# Designing a minibinder against the flagellar secretion chaperone FliS

The target is the flagellar secretion chaperone FliS from Oceanospirillales.

Target sequence: MYTKGAKEYSQVSLQTEVMSADPHKLILMLMEGALTRLAMAKAHIEQNDIEAKNVKLSKAADIISALQESLDHDKGGEISANLERLYDYMTRRIFQANVHNDIDIINEVMGLMLEVKAGWEGIRSDFEQLKSQGKVAEAKVGNGLSV

Starting binder: MSYKEVVEKFYSIFEELEELAKEEGMDKEEKKYVKKIKKLYKKLMSNENAPSEDLYKFMLSIIKLIEVLASKGKVDEADKPLDKFEKLVFELLK

This is the structural model for those sequences.
């Protein structure tokens, strides 16, 4: 019988998983989409196109809800719980922006999303730094270095 | 979906964006993203071992082109490509 010890390490950066678009990067793309929708909503407010503004804010809220649903609270602990509360706040603020056509609230939510996005990117950067130092032996990269 | 199917679906979204960008002549910023997207597409389709970072840059360049077109007043025209982009990302997250 074969021993089980042959799989002590997972390979990370040099192997490409076919089709596995990196979940970490896909989350970044959703954040970009939300930011784009919010920017479009501001433009619609400036043009007094209330119906189009409603659509763009609704789609931004949908993306934020999807980000919230993608949280893995079993693995994320307090970080996931804090992000869930922040996403919930952002959704409530989007609703208020929609009711009041308030560009300042949209800018607030965009600023919060940029902070979340920067933090999400920073988790990836810390992992790459540890990997280049040879310290990542059992760490899991959420992205798996997708193809 | 396979790797090549993913790349082709994002490129199809880009083709819609390129047509929008051409309607009144592309400026330098639009040309920058169009050139980058095409270069990355050729690299991704010709090398199945392309780094995953190139796939990320490809997707990022596409959504940045959407942002550029929207910022230049094509807000409504950019809506459909953005919908397709978001749906594809959601499918890949499943």
């Amino acid at each position: 019988m074969y021993t089980k010890g042959a799989k002590e390490y997972s390979q990370v950066s040099l192997q490409t998983e076919v089709m596995s678009a990196d979940p970490h990067k896909l989350i970044l793309m959703l954040m970009e989409g939300a930011l784009t929708r919010l920017a479009m909503a501001k433009a619609h407010i400036e043009q007094n196109d209330i119906e189009a503004k409603n659509v763009k804010l609704s789609k931004a809220a949908d993306i934020i809800s999807a980000l919230q649903e993608s949280l893995d609270h079993d693995k994320g602990g307090e970080i996931s719980a804090n992000l869930e509360r922040l996403y919930d706040y952002m959704t409530r603020r989007i609703f208020q922006a929609n009711v009041h056509n308030d560009i300042d609230i949209i800018n607030e939510v965009m600023g919060l999303m940029l902070e979340v996005k920067a933090g999400w990117e920073g988790i990836r950067s810390d992992f790459e730094q540890l990997k280049s130092q040879g310290k990542v032996a059992e760490a899991k990269v959420g992205n798996g270095l997708s193809v | 979906m396979s790797y090549k199917e993913v790349v082709e679906k994002f490129y199809s979204i880009f083709e819609e964006l390129e047509e929008l960008a051409k309607e009144e002549g592309m400026d330098k910023e639009e040309k920058k993203y169009v050139k980058k997207i095409k270069k990355l597409y050729k690299k991704l389709m010709s090398n199945e071992n392309a780094p995953s970072e190139d796939l990320y840059k490809f997707m990022l360049s596409i959504i940045k082109l959407i942002e550029v077109l929207a910022s230049k007043g094509k807000v409504d025209e950019a809506d459909k490509p953005l919908d397709k982009f978001e749906k594809l990302v959601f499918e890949l997250l499943k």

Every structure here is computed, and every binding outcome is inferred from those structures without any measurement.

## Round 1: Phe85→Ser

Relative to the starting design, Phe85→Ser is predicted to bind far worse. Phe85, on the binder's fourth helix, rests against target Met29, while serine makes no lasting contact. On helix 3, binder Leu60 also loses Met29 and binder Ile63 loses target Glu32. A small polar side chain probably leaves a hole in the hydrophobic packing, loosening its neighbors too. Phe85 stays.

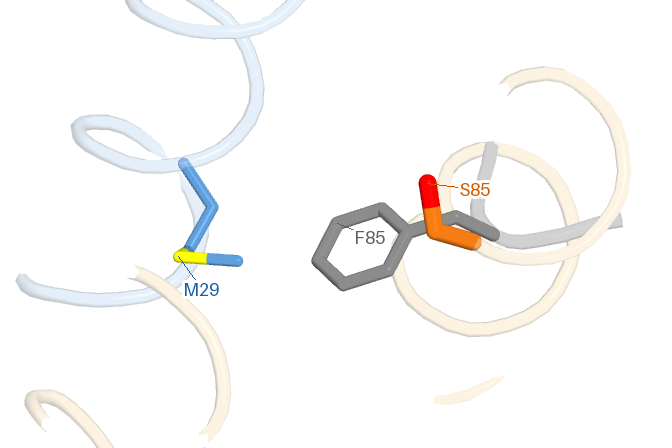
Phe85→Ser beside target Met29, with the old side chain in gray, the new one in orange and target residues in blue. Each close-up shows one of several predicted models, with close polar atoms joined by dashes; some don't hold up in repeat predictions, and the text doesn't count them.

## Round 2: Glu53→Met and Tyr56→Phe

If the binder takes on Glu53→Met and Tyr56→Phe, its predicted engagement with the target is severely impaired. On helix 3, Glu53 forms a salt bridge with target Lys25, and Tyr56 lies against target Lys25, Leu28 and Met29. The variant has no reliable bound arrangement, so there are no new contacts to read. Losing the charge, the hydroxyl or both could be responsible. Neither swap is kept.

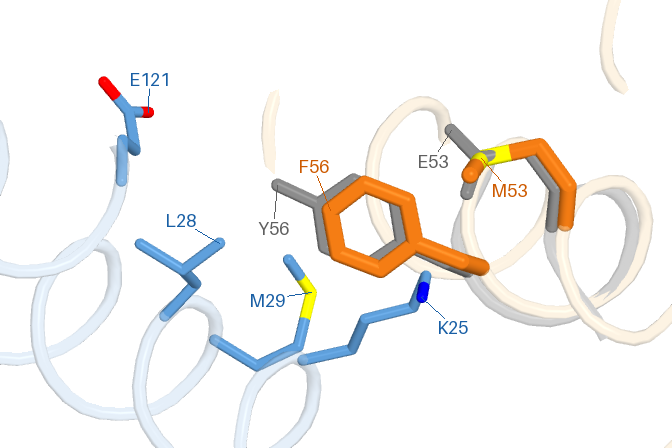
Glu53→Met and Tyr56→Phe with target Lys25, Leu28 and Met29.

## Round 3: Ile66→His

The prediction is that Ile66→His greatly weakens binding. Ile66, on helix 3, only grazes target Thr36 and Met40, and histidine holds no contact. Yet the whole binder shifts: helix 4 picks up target Pro23, Lys59 and Glu69, while helix 3 loses packing against target Leu28 and Glu32. I suspect isoleucine supports the binder's own helix packing, which a polar ring would disturb. Ile66 stays.

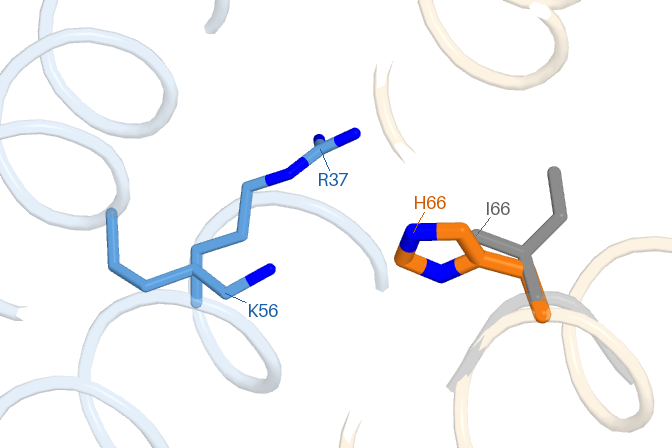
Ile66→His near target Arg37 and Lys56, with the old binder superposed on the new pose.

## Round 4: Lys4→Arg and Val75→Ile

If Lys4→Arg and Val75→Ile are made, the binder is expected to bind better. Position 4, on helix 1, has no consistent target contact with either residue. Position 75, on helix 4, sits against target Met40 and His44 before and after, and neighboring binder Asp76 gains a salt bridge to target Lys56. Isoleucine's extra carbon may fill this spot more snugly, but the swaps arrive together, so neither can take the credit. Both enter the working design.

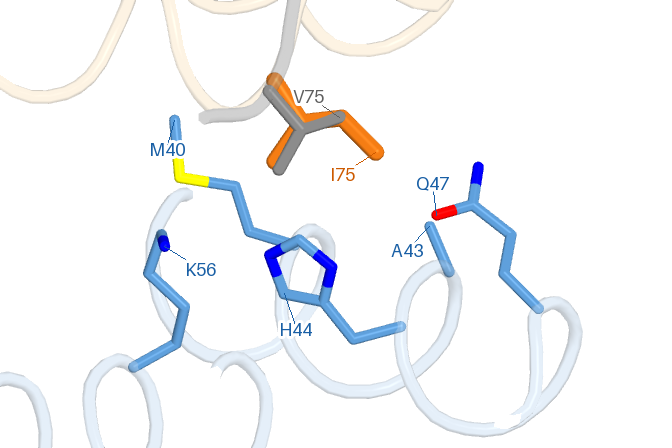
Val75→Ile with target Met40, His44 and Lys56.

## Round 5: Ile75→Val and Leu82→Lys

Compared with the working design, Ile75→Val plus Leu82→Lys is predicted to bind much worse. Ile75 covers target Met40 and His44, and Leu82, further along helix 4, nestles against target Thr36, Arg37 and Met40. The variant finds no dependable placement on the target. Since the starting design docks with Val75, lysine is the likelier culprit: it would put a positive charge into a packed site beside target Arg37. Both swaps are dropped.

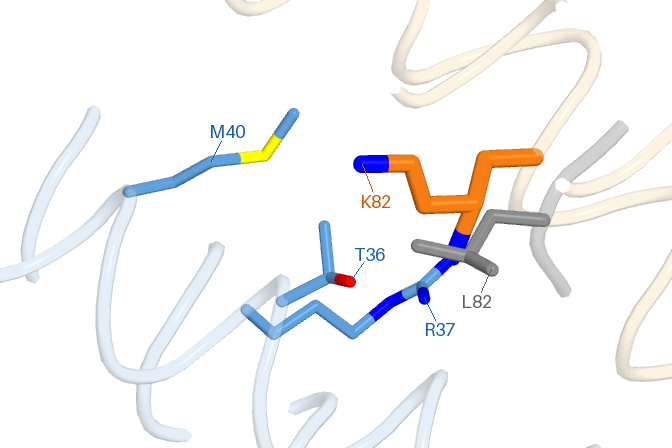
Leu82→Lys with target Thr36, Arg37 and Met40.

## Round 6: Leu60→Trp

With Leu60→Trp, the binder's modelled engagement is enhanced. Leucine at this helix 3 position touches target Met29 and Glu32. Tryptophan keeps both and reaches target Leu28 and Lys117, plausibly because its broad ring can cover hydrophobic side chains and the carbon stems of charged ones.

Binder Tyr56 now leans on target Asp22 and hydrogen-bonds to its backbone, and binder Glu67 settles against target Glu32. In exchange, binder Val89 loses target Met29 and binder Leu93 loses target Ile27. Trp60 joins the working design.

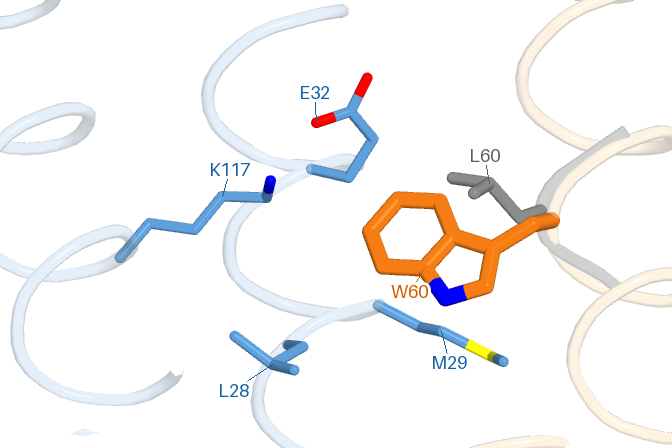
Leu60→Trp with target Leu28, Met29, Glu32 and Lys117.

## Round 7: Phe90→Tyr

My reading of the prediction is that Phe90→Tyr leaves binding essentially unchanged. Either ring, late in helix 4, lies against target Leu30 and Ala66. The added hydroxyl seems to fit without finding a useful partner. The working design keeps Phe90.

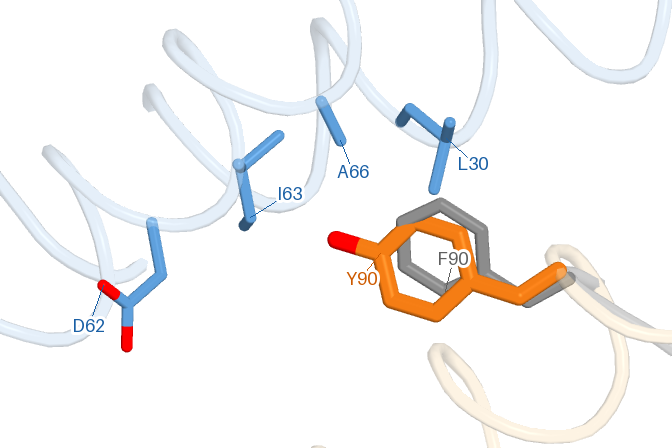
Phe90→Tyr with target Leu30, Asp62, Ile63 and Ala66.

## Round 8: Tyr3→Gln

If Tyr3→Gln is made, the binder is expected to bind about equally well. Tyr3, at the start of helix 1, only brushes target Glu17 and Met19, and glutamine still brushes Met19. Such glancing contact probably contributes little. Tyr3 stays.

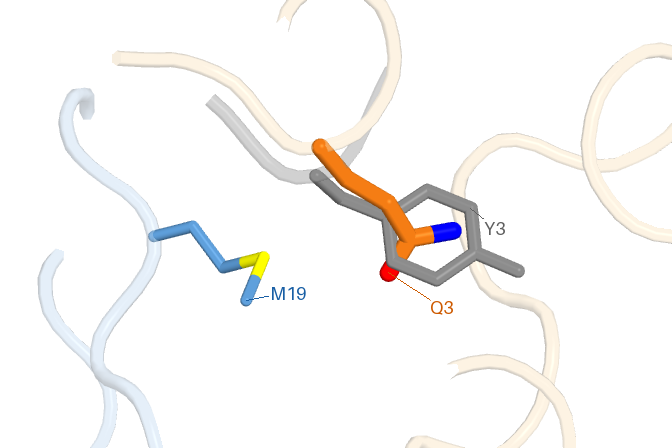
Tyr3→Gln beside target Met19.

## Round 9: Tyr3→Met

Against the working design, Tyr3→Met is predicted to bind about the same. Methionine also just skims target Met19, so a flexible hydrophobic chain offers no apparent advantage. Elsewhere, binder Leu82 slips off target Met40 at no evident cost. The swap is not kept.

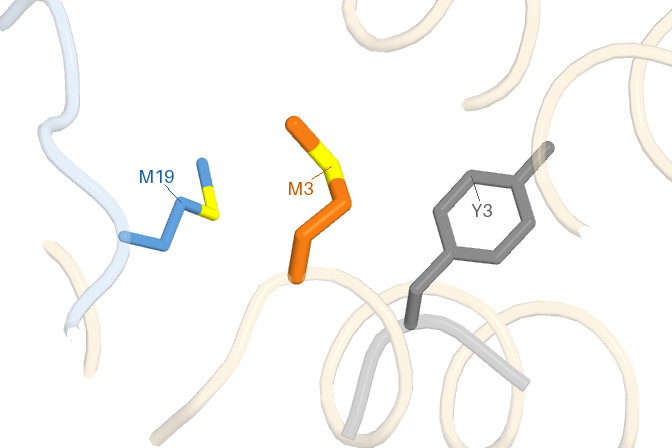
Tyr3→Met beside target Met19.

## Round 10: Tyr3→Gln and Tyr11→Asn

If the binder takes on Tyr3→Gln and Tyr11→Asn, its computed engagement is roughly preserved. Position 3 loses its faint touch on the target, and position 11, also on helix 1, has no regular contact either way. Binder Asp79 loses its salt bridge to target Lys56, and Leu82 again leaves target Met40, suggesting some slack in those contacts. Both tyrosines stay.

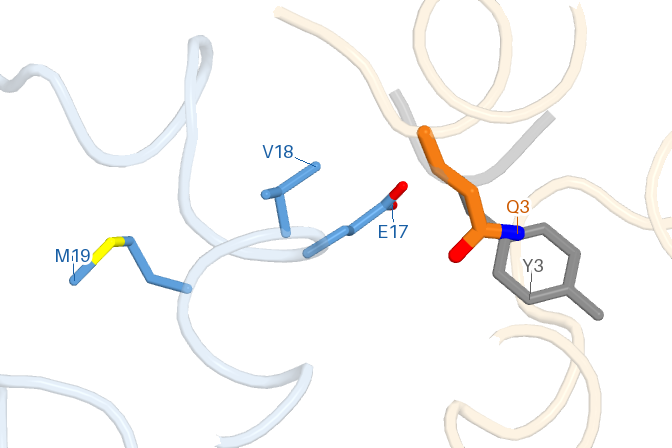
Tyr3→Gln with target Glu17, Val18 and Met19.

## Round 11: Ile63→Leu

The prediction is that Ile63→Leu makes little difference to binding. The binder's Ile63, on helix 3, rests on target Glu32. Leucine keeps that contact and adds target Met29, while Leu82 loses target Met40. Similar size and hydrophobicity probably make the two isomers interchangeable here. Isoleucine stays.

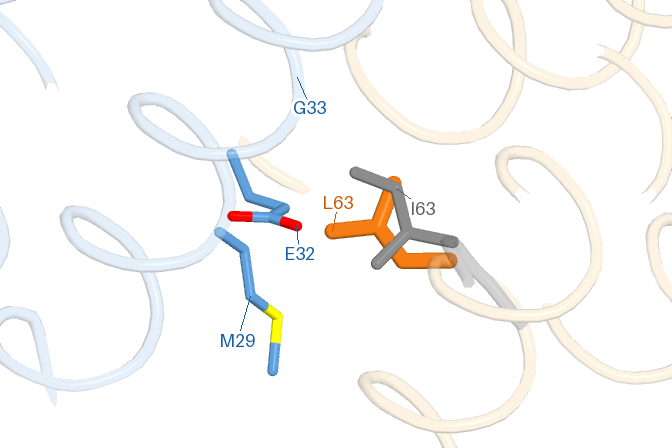
Binder Ile63→Leu with target Met29, Glu32 and Gly33.

## Round 12: Tyr3→Gln and Glu48→Pro

With Tyr3→Gln and Glu48→Pro, the binder is expected to bind about as well as before. Gln3 gives up the tyrosine's light contact with target Glu17 and Met19. Position 48, in a binder loop, has no persistent target contact as either residue, and the loop apparently accommodates proline's rigid backbone. Neither swap is carried forward.

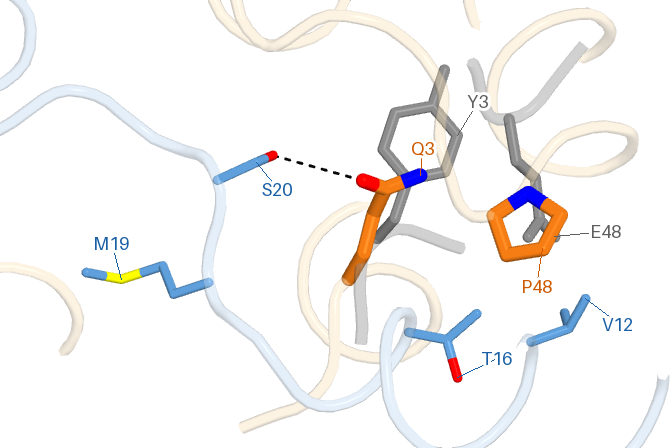
Tyr3→Gln and Glu48→Pro with target Val12, Thr16, Met19 and Ser20.

## Round 13: Met59→Asn

Relative to the working design, Met59→Asn is predicted to bind far worse. Both side chains touch target Met29 from helix 3, but asparagine is shorter and polar, and probably pays a price for being buried against methionine. The surroundings rearrange too. Binder Tyr56 trades target Asp22, including the hydrogen bond, for Leu28; Glu67 stops packing against target Glu32; and Val89 regains target Met29. Met59 stays.

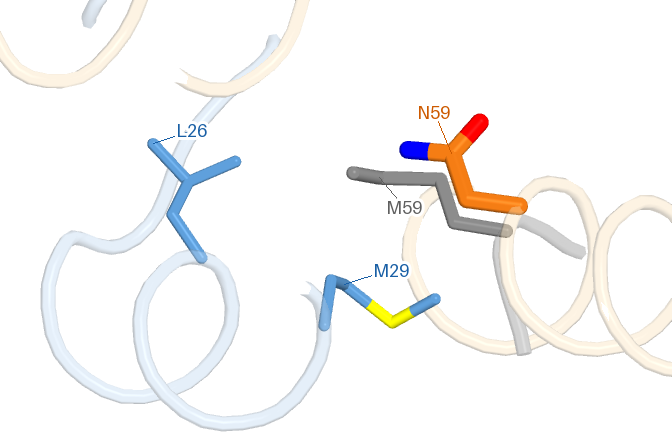
Met59→Asn with target Leu26 and Met29.

## Round 14: Val6→Met and Trp60→Ile

If the binder takes on Val6→Met and Trp60→Ile, its modelled engagement is badly impaired. Val6, on helix 1, sits against target Met19, a contact methionine does not hold. Ile60 retains only target Met29, giving up Leu28, Glu32 and Lys117. Binder Glu67 also loses its packing on target Glu32, though Val89 regains target Met29. The lost reach at position 60 fits round 6, but Met6 may share the blame. Both swaps are dropped.

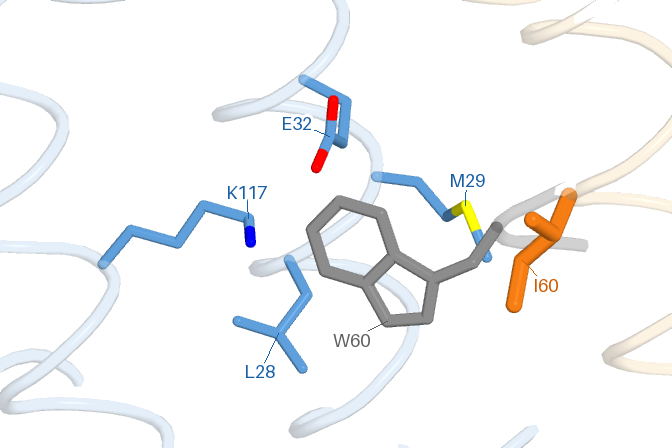
Trp60→Ile with target Leu28, Met29, Glu32 and Lys117.

## Round 15: Trp60→Phe and Phe85→Leu

The prediction is that Trp60→Phe with Phe85→Leu sharply weakens binding. Phe60 merely grazes target Met29 and misses the tryptophan's other partners, while Leu85 still touches Met29. Binder Phe10 picks up target Met29 and Leu93 regains target Ile27, but Leu82 loses target Met40. An aromatic ring alone seems insufficient at position 60, although the smaller residue at 85 could also contribute. Trp60 and Phe85 stay.

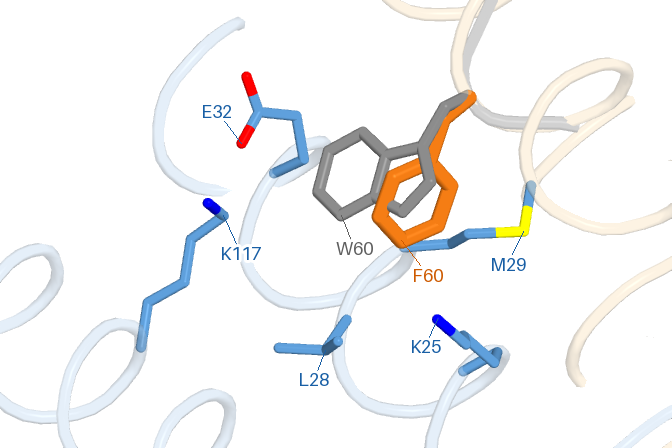
Trp60→Phe with target Leu28, Met29, Glu32 and Lys117.

## Round 16: Tyr3→Arg and Val89→Ile

If Tyr3→Arg and Val89→Ile are made, the binder is expected to bind about equally well. Arg3 lies more firmly against target Met19 than tyrosine does. On helix 4, Ile89 keeps valine's contacts with target Leu26 and Leu30 and adds Met29, while Leu82 loses target Met40. The hydrophobic patch seems to have room for the extra carbon, but the pair brings no net gain and is not kept.

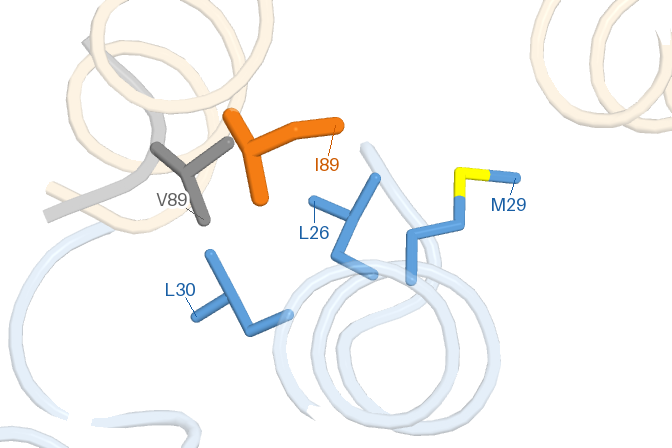
Val89→Ile with target Leu26, Met29 and Leu30.

## Round 17: Ile63→His and Glu86→Asp

Compared with the working design, Ile63→His plus Glu86→Asp is predicted to bind worse. His63 still touches target Glu32. On helix 4, Asp86 keeps the salt bridge to target Arg37 but rests on target Leu30 instead of the target's Ile63.

Binder Glu67 loses its hydrogen bond and packing with target Thr36, and Asp79 loses its bridge to Arg37. New packing of binder Asp83 on target Lys59 and Leu93 on target Ile27 apparently does not compensate. Either the polar ring or the shorter acid could unsettle this region, and neither is kept.

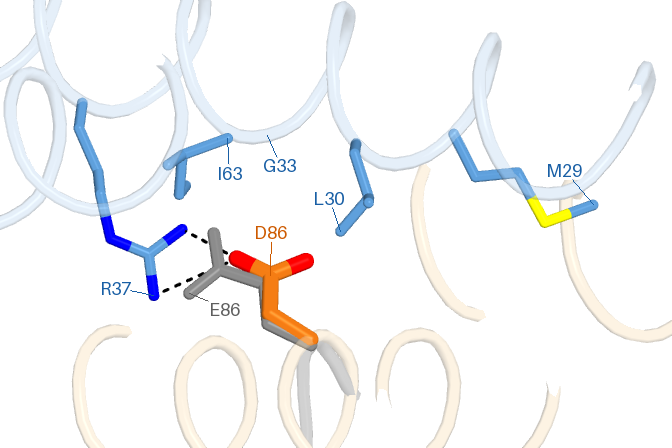
Glu86→Asp with target Leu30, Arg37 and Ile63.

## What FliS wants from a binder

The best design is the one from round 6. It carries Lys4→Arg, Val75→Ile and Leu60→Trp, has a confidently modelled interface, and is predicted to bind far better than the starting design.

Final binder: MSYREVVEKFYSIFEELEELAKEEGMDKEEKKYVKKIKKLYKKLMSNENAPSEDLYKFMWSIIKLIEVLASKGKIDEADKPLDKFEKLVFELLK

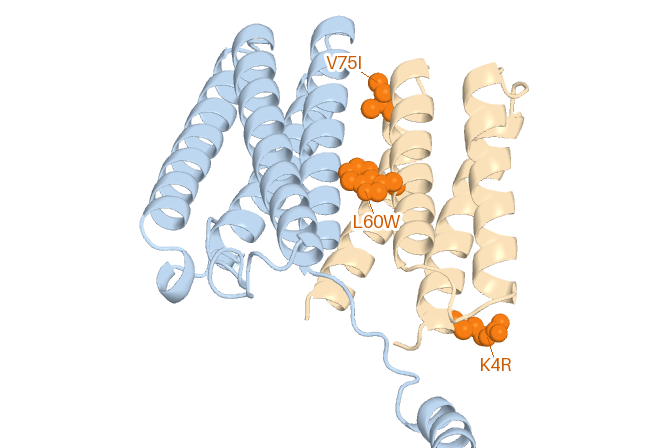
The final complex, with the target in pale blue, the binder in pale orange and side chains that differ from the start as orange spheres.

The predictions favor substantial hydrophobic side chains around target Met29, supplied by binder helices 3 and 4. Met59 and Phe85 each far outperform a small polar replacement, and Trp60 improves on leucine, probably by reaching target Leu28 and Lys117. Binder Val89, Phe90, Leu92 and Leu93 continue this surface over target Leu26 and Leu30. Around target Met40, the favored design uses aliphatic Ile75 and Leu82, though both are tested only in paired swaps.

The modelled polar contacts mostly pair binder acids with target bases. Glu53 meets target Lys25, while Asp76, Asp79, Asp83 and Glu86 face the patch of target Arg37, Lys56 and Lys59. Binder Lys64 pairs with target Glu32, and Tyr56 and Glu67 hydrogen-bond to the target's Asp22 backbone and Thr36. None of these binder residues is tested alone.

The predictions leave freedom at binder positions 3, 11 and 48, and allow conservative swaps at 63, 89 and 90. They argue against small polar residues at 59 or 85, shrinking Trp60, and removing the Glu53 charge together with the Tyr56 hydroxyl. They also disfavor histidine at 66, despite how little that position touches the target, and probably a positive charge at 82.